Designing a minibinder against archaeal DNA polymerase subunit beta

Our target was DNA polymerase subunit beta from Archaea, possibly a single domain of it.

Target sequence: MVRRETLRKNFAFLEDRVLGILLYGSRVHESITSRSDNDICIVIGRRDPSLMQEIYEAVWRTIDVRGLNLDVKVFEELPLHIQVSIIHHHELLLSKNTSDLYEYFYMYRKRWKDQKHRQKLSKEEKQRLLRK

Starting binder sequence: MLEELEKVYEEAREKFKDDPEALALFEEEYELAKKAVLEFIEEGKGSDSAYRKIMGFRKAFDEEAQSYSEERKMEFLQNAHQFWMRVFDLLEQ

The structures here were computed rather than measured, so take every effect on binding as a prediction.

We began with E92W, in the binder's fourth helix, where Glu92 formed a salt bridge with target Arg109. Against the starting design, this mutant roughly tied on predicted affinity. The tryptophan lay against target Tyr106, Arg109, Lys110 and Lys113, while binder Gln78 lost its contacts with target Glu91 and Leu92. Gains and losses may have cancelled, and the starting design remained the current lead.

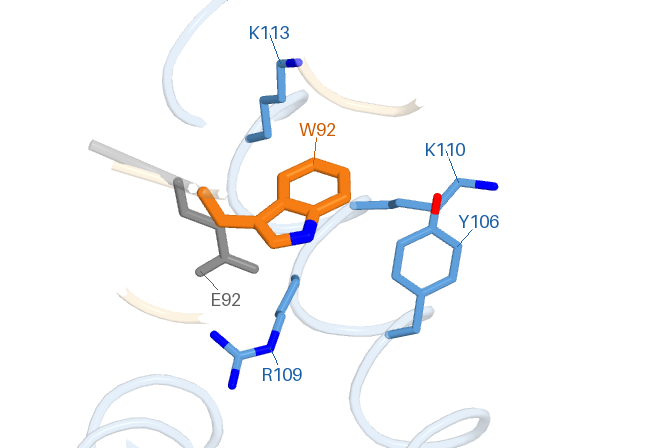
E92W near target Tyr106, Arg109, Lys110 and Lys113, with the old binder laid onto the new pose, the old side chain gray, the new one orange and target residues blue. The close-ups each come from a single predicted structure, whose polar contacts are dashed; the text follows the consensus of the predictions, so the two can differ.

Now consider F88I, in the same helix. Phe88 rested against target Arg109 and hydrogen-bonded to it through its own backbone. The mutation tended to worsen predicted binding. The complex could not be modelled reliably, so we can only suspect that branched isoleucine was a poor substitute for a flat ring beside arginine.

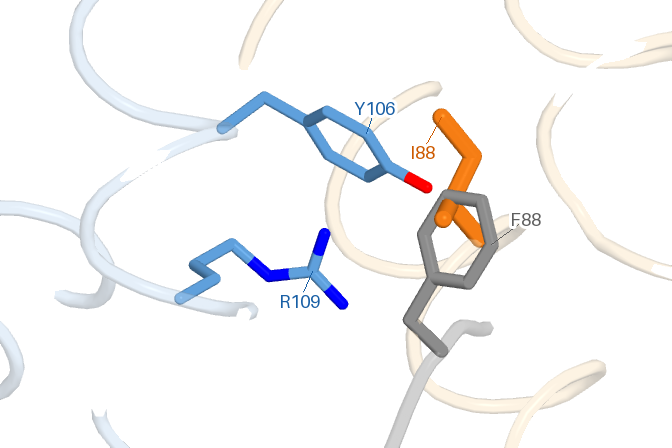
F88I, with target Tyr106 and Arg109.

R52I changed an arginine in the third helix that only grazed target Tyr106. The expected effect on affinity was detrimental. No dependable binding arrangement emerged, and so faint an original contact does not explain the loss.

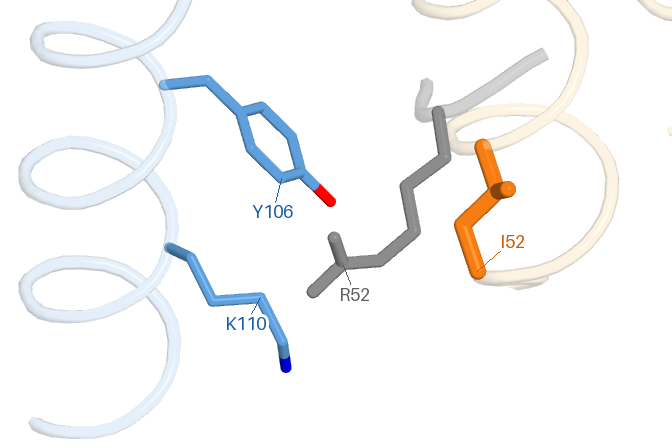
R52I, with target Tyr106 and Lys110.

Back on the fourth helix, M85Y replaced a methionine nestled against target Ile87, His88 and Arg109. The binder was predicted to be neither tighter nor looser, so methionine stayed. Tyrosine still touched Ile87 and Arg109, suggesting that another large side chain with ample nonpolar surface could do much the same job.

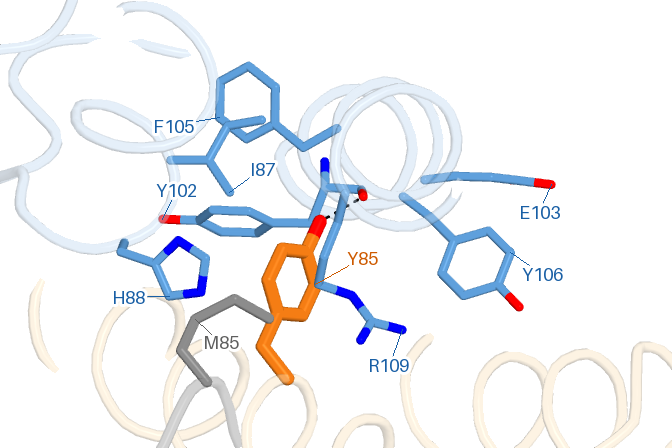
M85Y, with target Ile87, His88, Tyr102, Glu103, Phe105, Tyr106 and Arg109.

E64F altered a third-helix glutamate that had no lasting contact with the target. Against the current lead, the mutant lost on computed affinity. Its placement was uncertain, and the contacts offer no explanation, though trading a charge for an oily ring might have affected the binder itself.

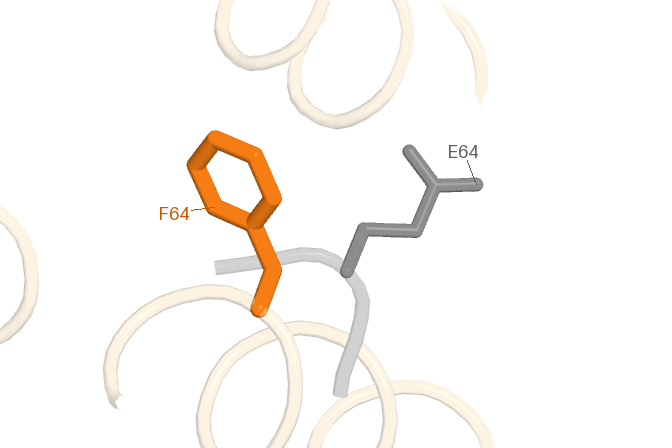
E64F, with no target residue near enough to show.

With E92R we returned to the fourth-helix glutamate paired with target Arg109. Reversing its charge tended to weaken modelled binding. There was no trustworthy complex to inspect, but repulsion from target Arg109 and Lys113 is plausible. Since neutral tryptophan had been tolerated here, adding a positive charge probably mattered more than losing the salt bridge.

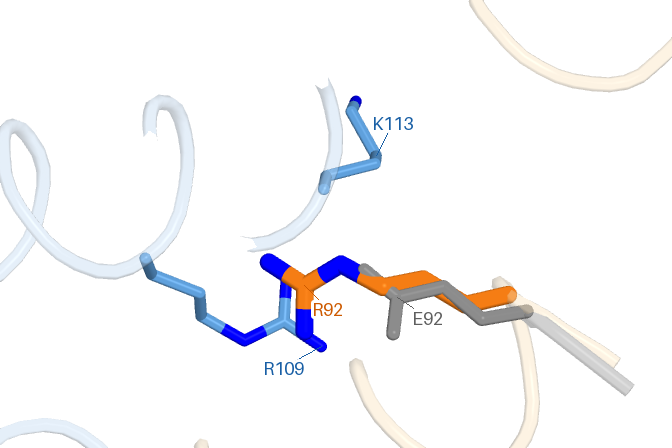
E92R laid onto the earlier design's pose, with target Arg109 and Lys113.

E71N, earlier in that helix, replaced a glutamate that made a salt bridge with target Arg8. The predicted effect on affinity was harmful. The mutant had no well-defined position on the target; perhaps the shorter, uncharged asparagine could not supply the attraction that had helped seat this design.

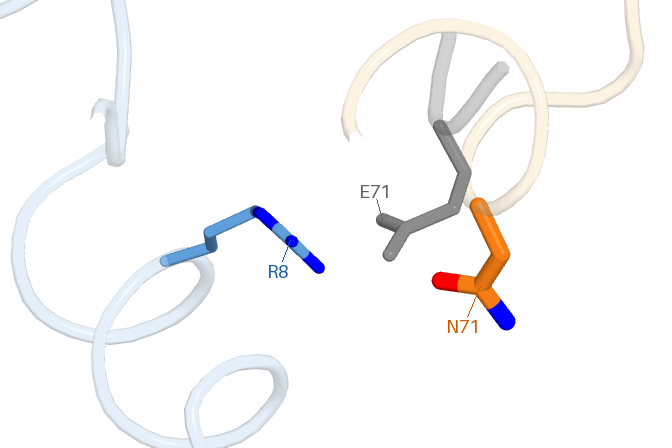
E71N, with target Arg8.

Q66S took us into a binder loop, where Gln66 had no consistent contact with the target. The mutation was predicted to make a far tighter binder, and this mutant became the current lead. Serine did not engage the target either. Elsewhere, binder Met55 gained contact with target Glu103 and binder Leu77 with target Tyr102, while binder Asp89 lost a hydrogen bond to target His88. A small polar residue in the loop may have let the helices settle differently, but the contacts alone do not account for so large a gain.

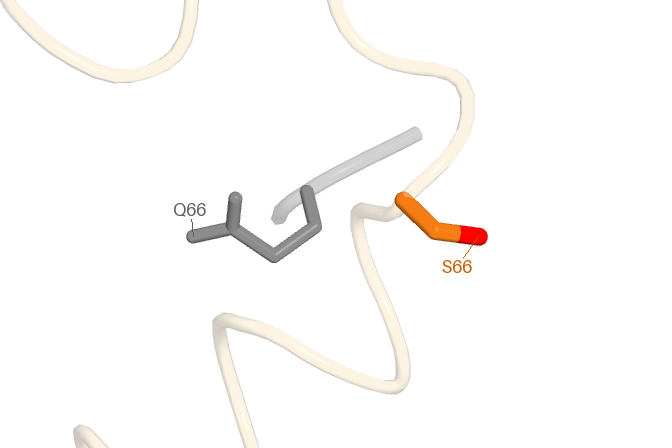
Q66S, with the old binder laid onto the new pose and no target residue close enough to draw.

With Ser66 carried forward, M74R changed a fourth-helix methionine that leaned on target Leu92. Against the current lead, the mutant lost heavily on predicted affinity. Arginine still reached Leu92, but it also pressed against the positively charged target Arg8. The binder shifted, and its Leu77 came away from target Tyr102. The likely trouble was a repulsive charge where a nonpolar side chain had fitted.

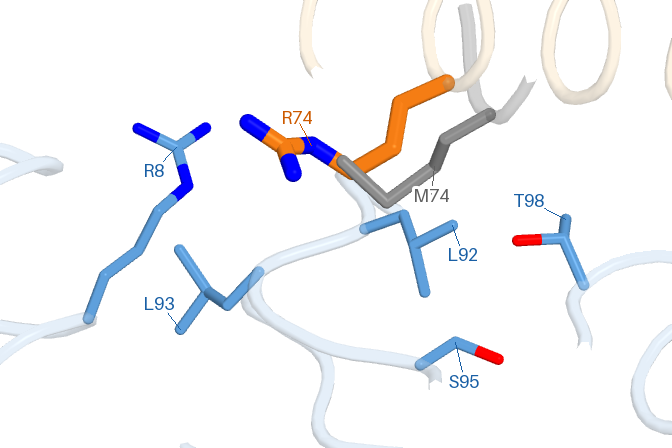
M74R, with target Arg8, Leu92, Leu93, Ser95 and Thr98.

Next, take D48P, in the third helix. Asp48 hydrogen-bonded to target Tyr106 and formed salt bridges with target Lys110 and Lys113. This change tended to worsen computed binding. Proline kept no regular contact with the target, although binder Met85 picked up target Tyr106. Losing the negative charge beside those lysines probably hurt, and proline may also have constrained the backbone.

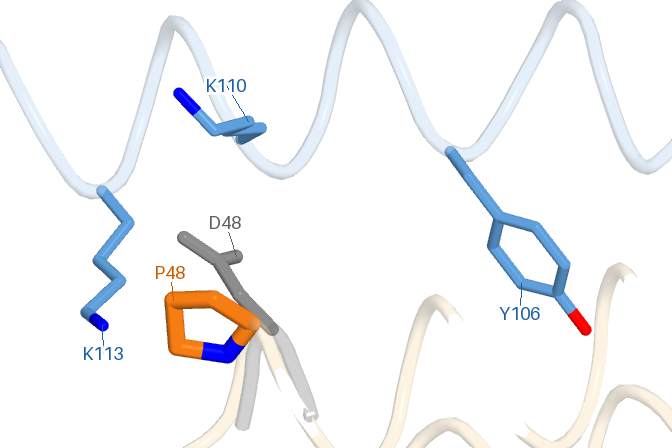
D48P, with target Tyr106, Lys110 and Lys113.

M85A shortened the fourth-helix methionine, which in the current lead touched target His88 and Arg109. The expected effect on affinity was strongly detrimental. Alanine only brushed His88. Set beside the earlier tyrosine result, this suggests that the position needed enough bulk to reach across to the target.

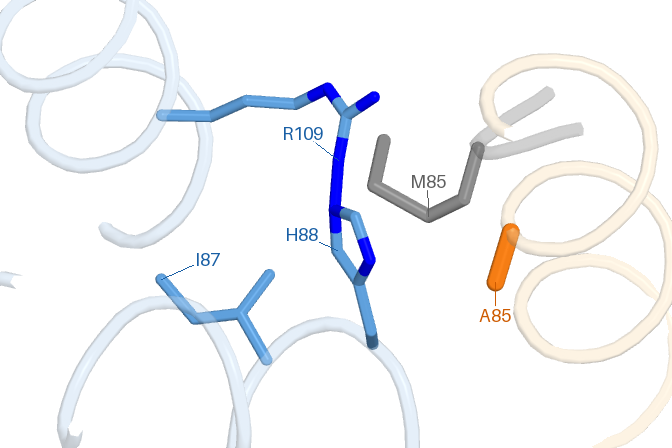
M85A, with target Ile87, His88 and Arg109.

L77W enlarged a fourth-helix leucine that sat against target Thr98, Ser99 and Tyr102. The binder was predicted to hold about as tightly as before, so leucine stayed. Tryptophan touched the same residues. In addition, binder Ile54 met target Tyr106, and binder His81 gained packing with target Ile87 and a hydrogen bond to Tyr106. There was apparently room for a large ring, but the added contacts brought no clear benefit.

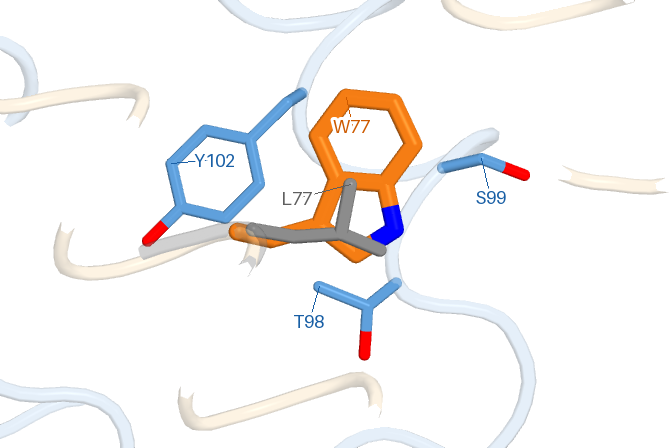
L77W, with target Thr98, Ser99 and Tyr102.

One residue along came Q78K. Gln78 lay against target Glu91 and Leu92 and hydrogen-bonded to the backbone of Leu92. Against the current lead, the mutant lost by a wide margin on predicted affinity. You might have expected lysine to pair with Glu91, but no reliable complex emerged. The neutral amide, which can both donate and accept hydrogen bonds, probably suited the target's backbone better.

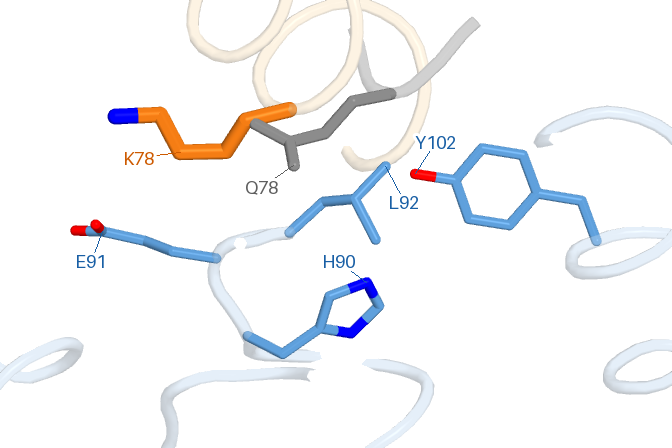
Q78K, with target His90, Glu91, Leu92 and Tyr102.

L77I swapped the leucine facing target Thr98, Ser99 and Tyr102 for its isomer. In the predictions, this worsened binding greatly, and the new contacts could not be established. Because tryptophan had been tolerated, shape is a likelier cause than size. Isoleucine branches right beside the backbone, unlike either leucine or tryptophan, and may have fitted this helical site poorly.

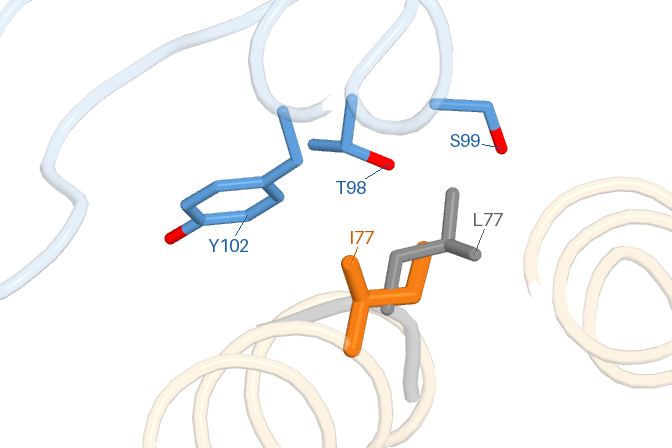
L77I, with target Thr98, Ser99 and Tyr102.

M85Q put an amide in place of the methionine touching target His88 and Arg109. The computed effect on affinity was severely detrimental, and the binder could not be placed with confidence. Glutamine is about as long as methionine, so reach alone seemed insufficient. Taken with tyrosine and alanine, it pointed to a need for both bulk and nonpolar surface.

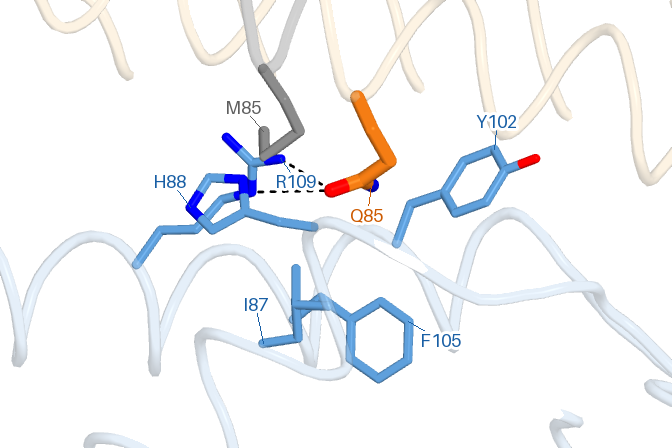
M85Q, with target Ile87, His88, Tyr102, Phe105 and Arg109.

H81F changed the middle of the fourth helix, where His81 hydrogen-bonded to the backbone of target Ile87 and touched target Tyr102. The prediction was a much tighter binder, and this mutant became the current lead. Phenylalanine settled among target Ile87, His90, Tyr102, Phe105 and Tyr106. Filling that largely aromatic pocket with a nonpolar ring was probably worth more than the hydrogen bond.

Other contacts changed too. Binder Ile54 gained target Tyr106, binder Tyr51 traded Tyr106 for target Lys110, and binder Asp48 came near the like charge of target Asp114. Packing was lost between binder Met55 and target Glu103, and between binder Gln78 and target Leu92.

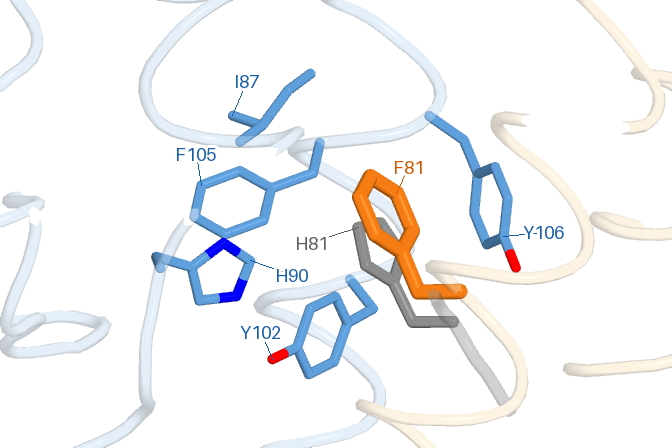
H81F, with target Ile87, His90, Tyr102, Phe105 and Tyr106.

With Ser66 and Phe81 in place, D48M revisited the third-helix aspartate, now paired with target Lys110 and Lys113 and close to target Asp114. Against the current lead, the mutant lost badly on modelled affinity. Methionine touched Lys110 but could form no salt bridges. Binder Tyr51 gained a hydrogen bond to the Lys110 backbone while losing its packing with target Arg109, and binder Asp62 lost its hydrogen bond to target Ser99. As with proline, giving up the lysine pairing seemed costly, here outweighing any relief from repulsion by Asp114.

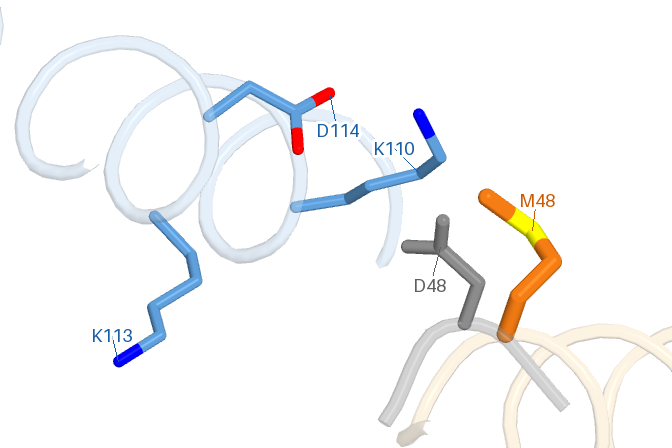
D48M, with target Lys110, Lys113 and Asp114.

Consider A36Y, in the second helix, where Ala36 had no persistent target contact. This mutation sharply worsened predicted binding. Tyrosine also stayed off the target, yet the interface changed. Binder Tyr51 and Arg58 gained contacts with target Tyr106, as did binder Met55 with target Glu103. Binder Asp48 parted from target Lys113 and Asp114, and Tyr51 lost its hydrogen bond to target Arg109. The bulky ring may have disturbed the packing of the binder's own helices, although the contacts do not establish that.

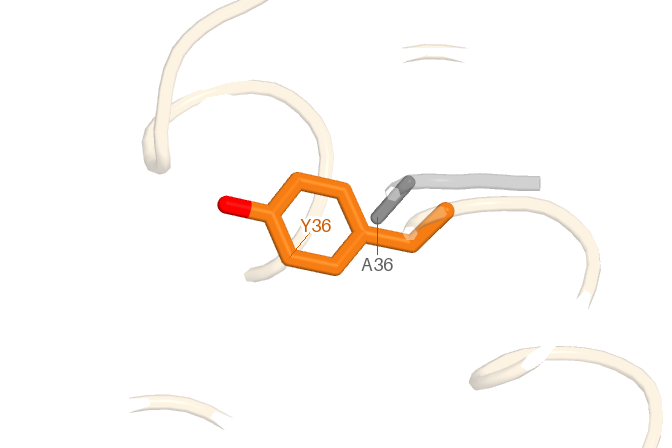
A36Y, with no target residue near enough to show.

F81W enlarged the fourth-helix ring seated among target Ile87, His90, Tyr102, Phe105 and Tyr106. The expected effect on affinity was strongly unfavorable. Tryptophan kept Tyr102, Phe105 and Tyr106 and hydrogen-bonded to the Ile87 backbone, but no longer packed against Ile87 or His90. Binder Asp48 and Tyr51 gained contacts with target Tyr106, and binder Glu71 paired with target Arg8. Meanwhile, Asp48 left target Lys113 and Asp114, and Tyr51 lost its hydrogen bond to target Arg109. Both histidine and tryptophan made the backbone bond and both trailed phenylalanine, so a snug nonpolar fit probably mattered more.

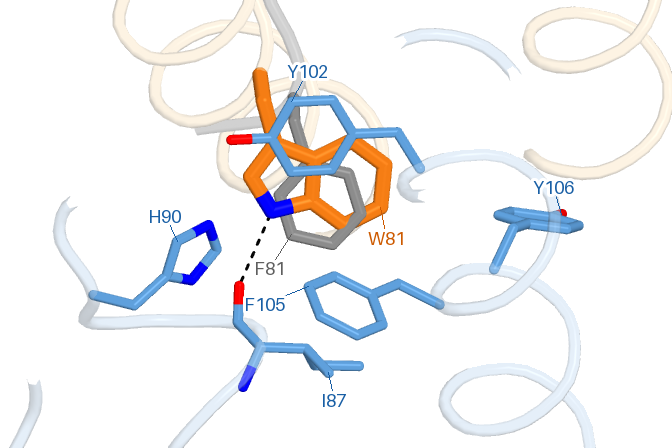
F81W, with target Ile87, His90, Tyr102, Phe105 and Tyr106.

The best design overall was Q66S/H81F. It was predicted to bind far better than the starting design, and its interface was modelled with confidence.

Final binder sequence: MLEELEKVYEEAREKFKDDPEALALFEEEYELAKKAVLEFIEEGKGSDSAYRKIMGFRKAFDEEASSYSEERKMEFLQNAFQFWMRVFDLLEQ

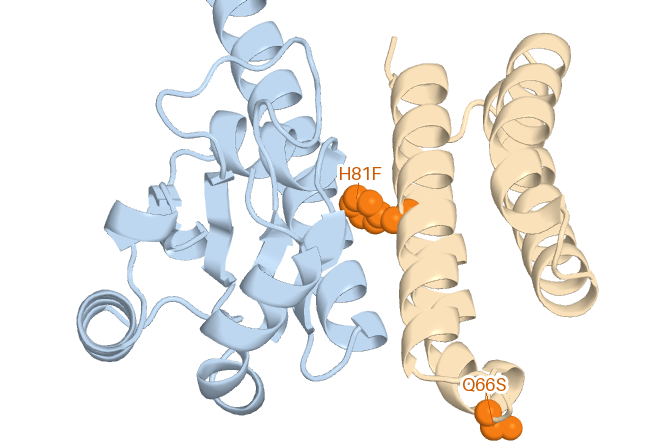
The whole final complex, with the target pale blue, the binder pale orange and the side chains changed by Q66S/H81F as orange spheres.

So what did this target want from a binder? The predictions favored a nonpolar center on the binder's fourth helix, above all phenylalanine at 81, among target Ile87, His90, Tyr102, Phe105 and Tyr106. Around it they favored methionine at 74, leucine or tryptophan at 77, a large and mostly nonpolar residue at 85, and phenylalanine at 88. Binder Ile54, Met55 and Trp84 also covered target Tyr106, and binder Tyr51 lay along target Arg109, Lys110 and Lys113, though those binder positions were never varied.

At the edges, the predictions favored aspartate at binder position 48, facing the target's lysines, and glutamine at 78, bonding to its backbone. Glutamate at 92 paired with target Arg109, though tryptophan did about as well in the starting design. Away from the target, they favored serine at loop position 66.

They argued against positive charges at binder positions 74, 78 and 92, isoleucine at 77 or 88, alanine or glutamine at 85, and tryptophan at 81. They also preferred the original Ala36, Arg52, Glu64 and Glu71 to the replacements tried, so even a binder residue outside the final interface should not be assumed free to change.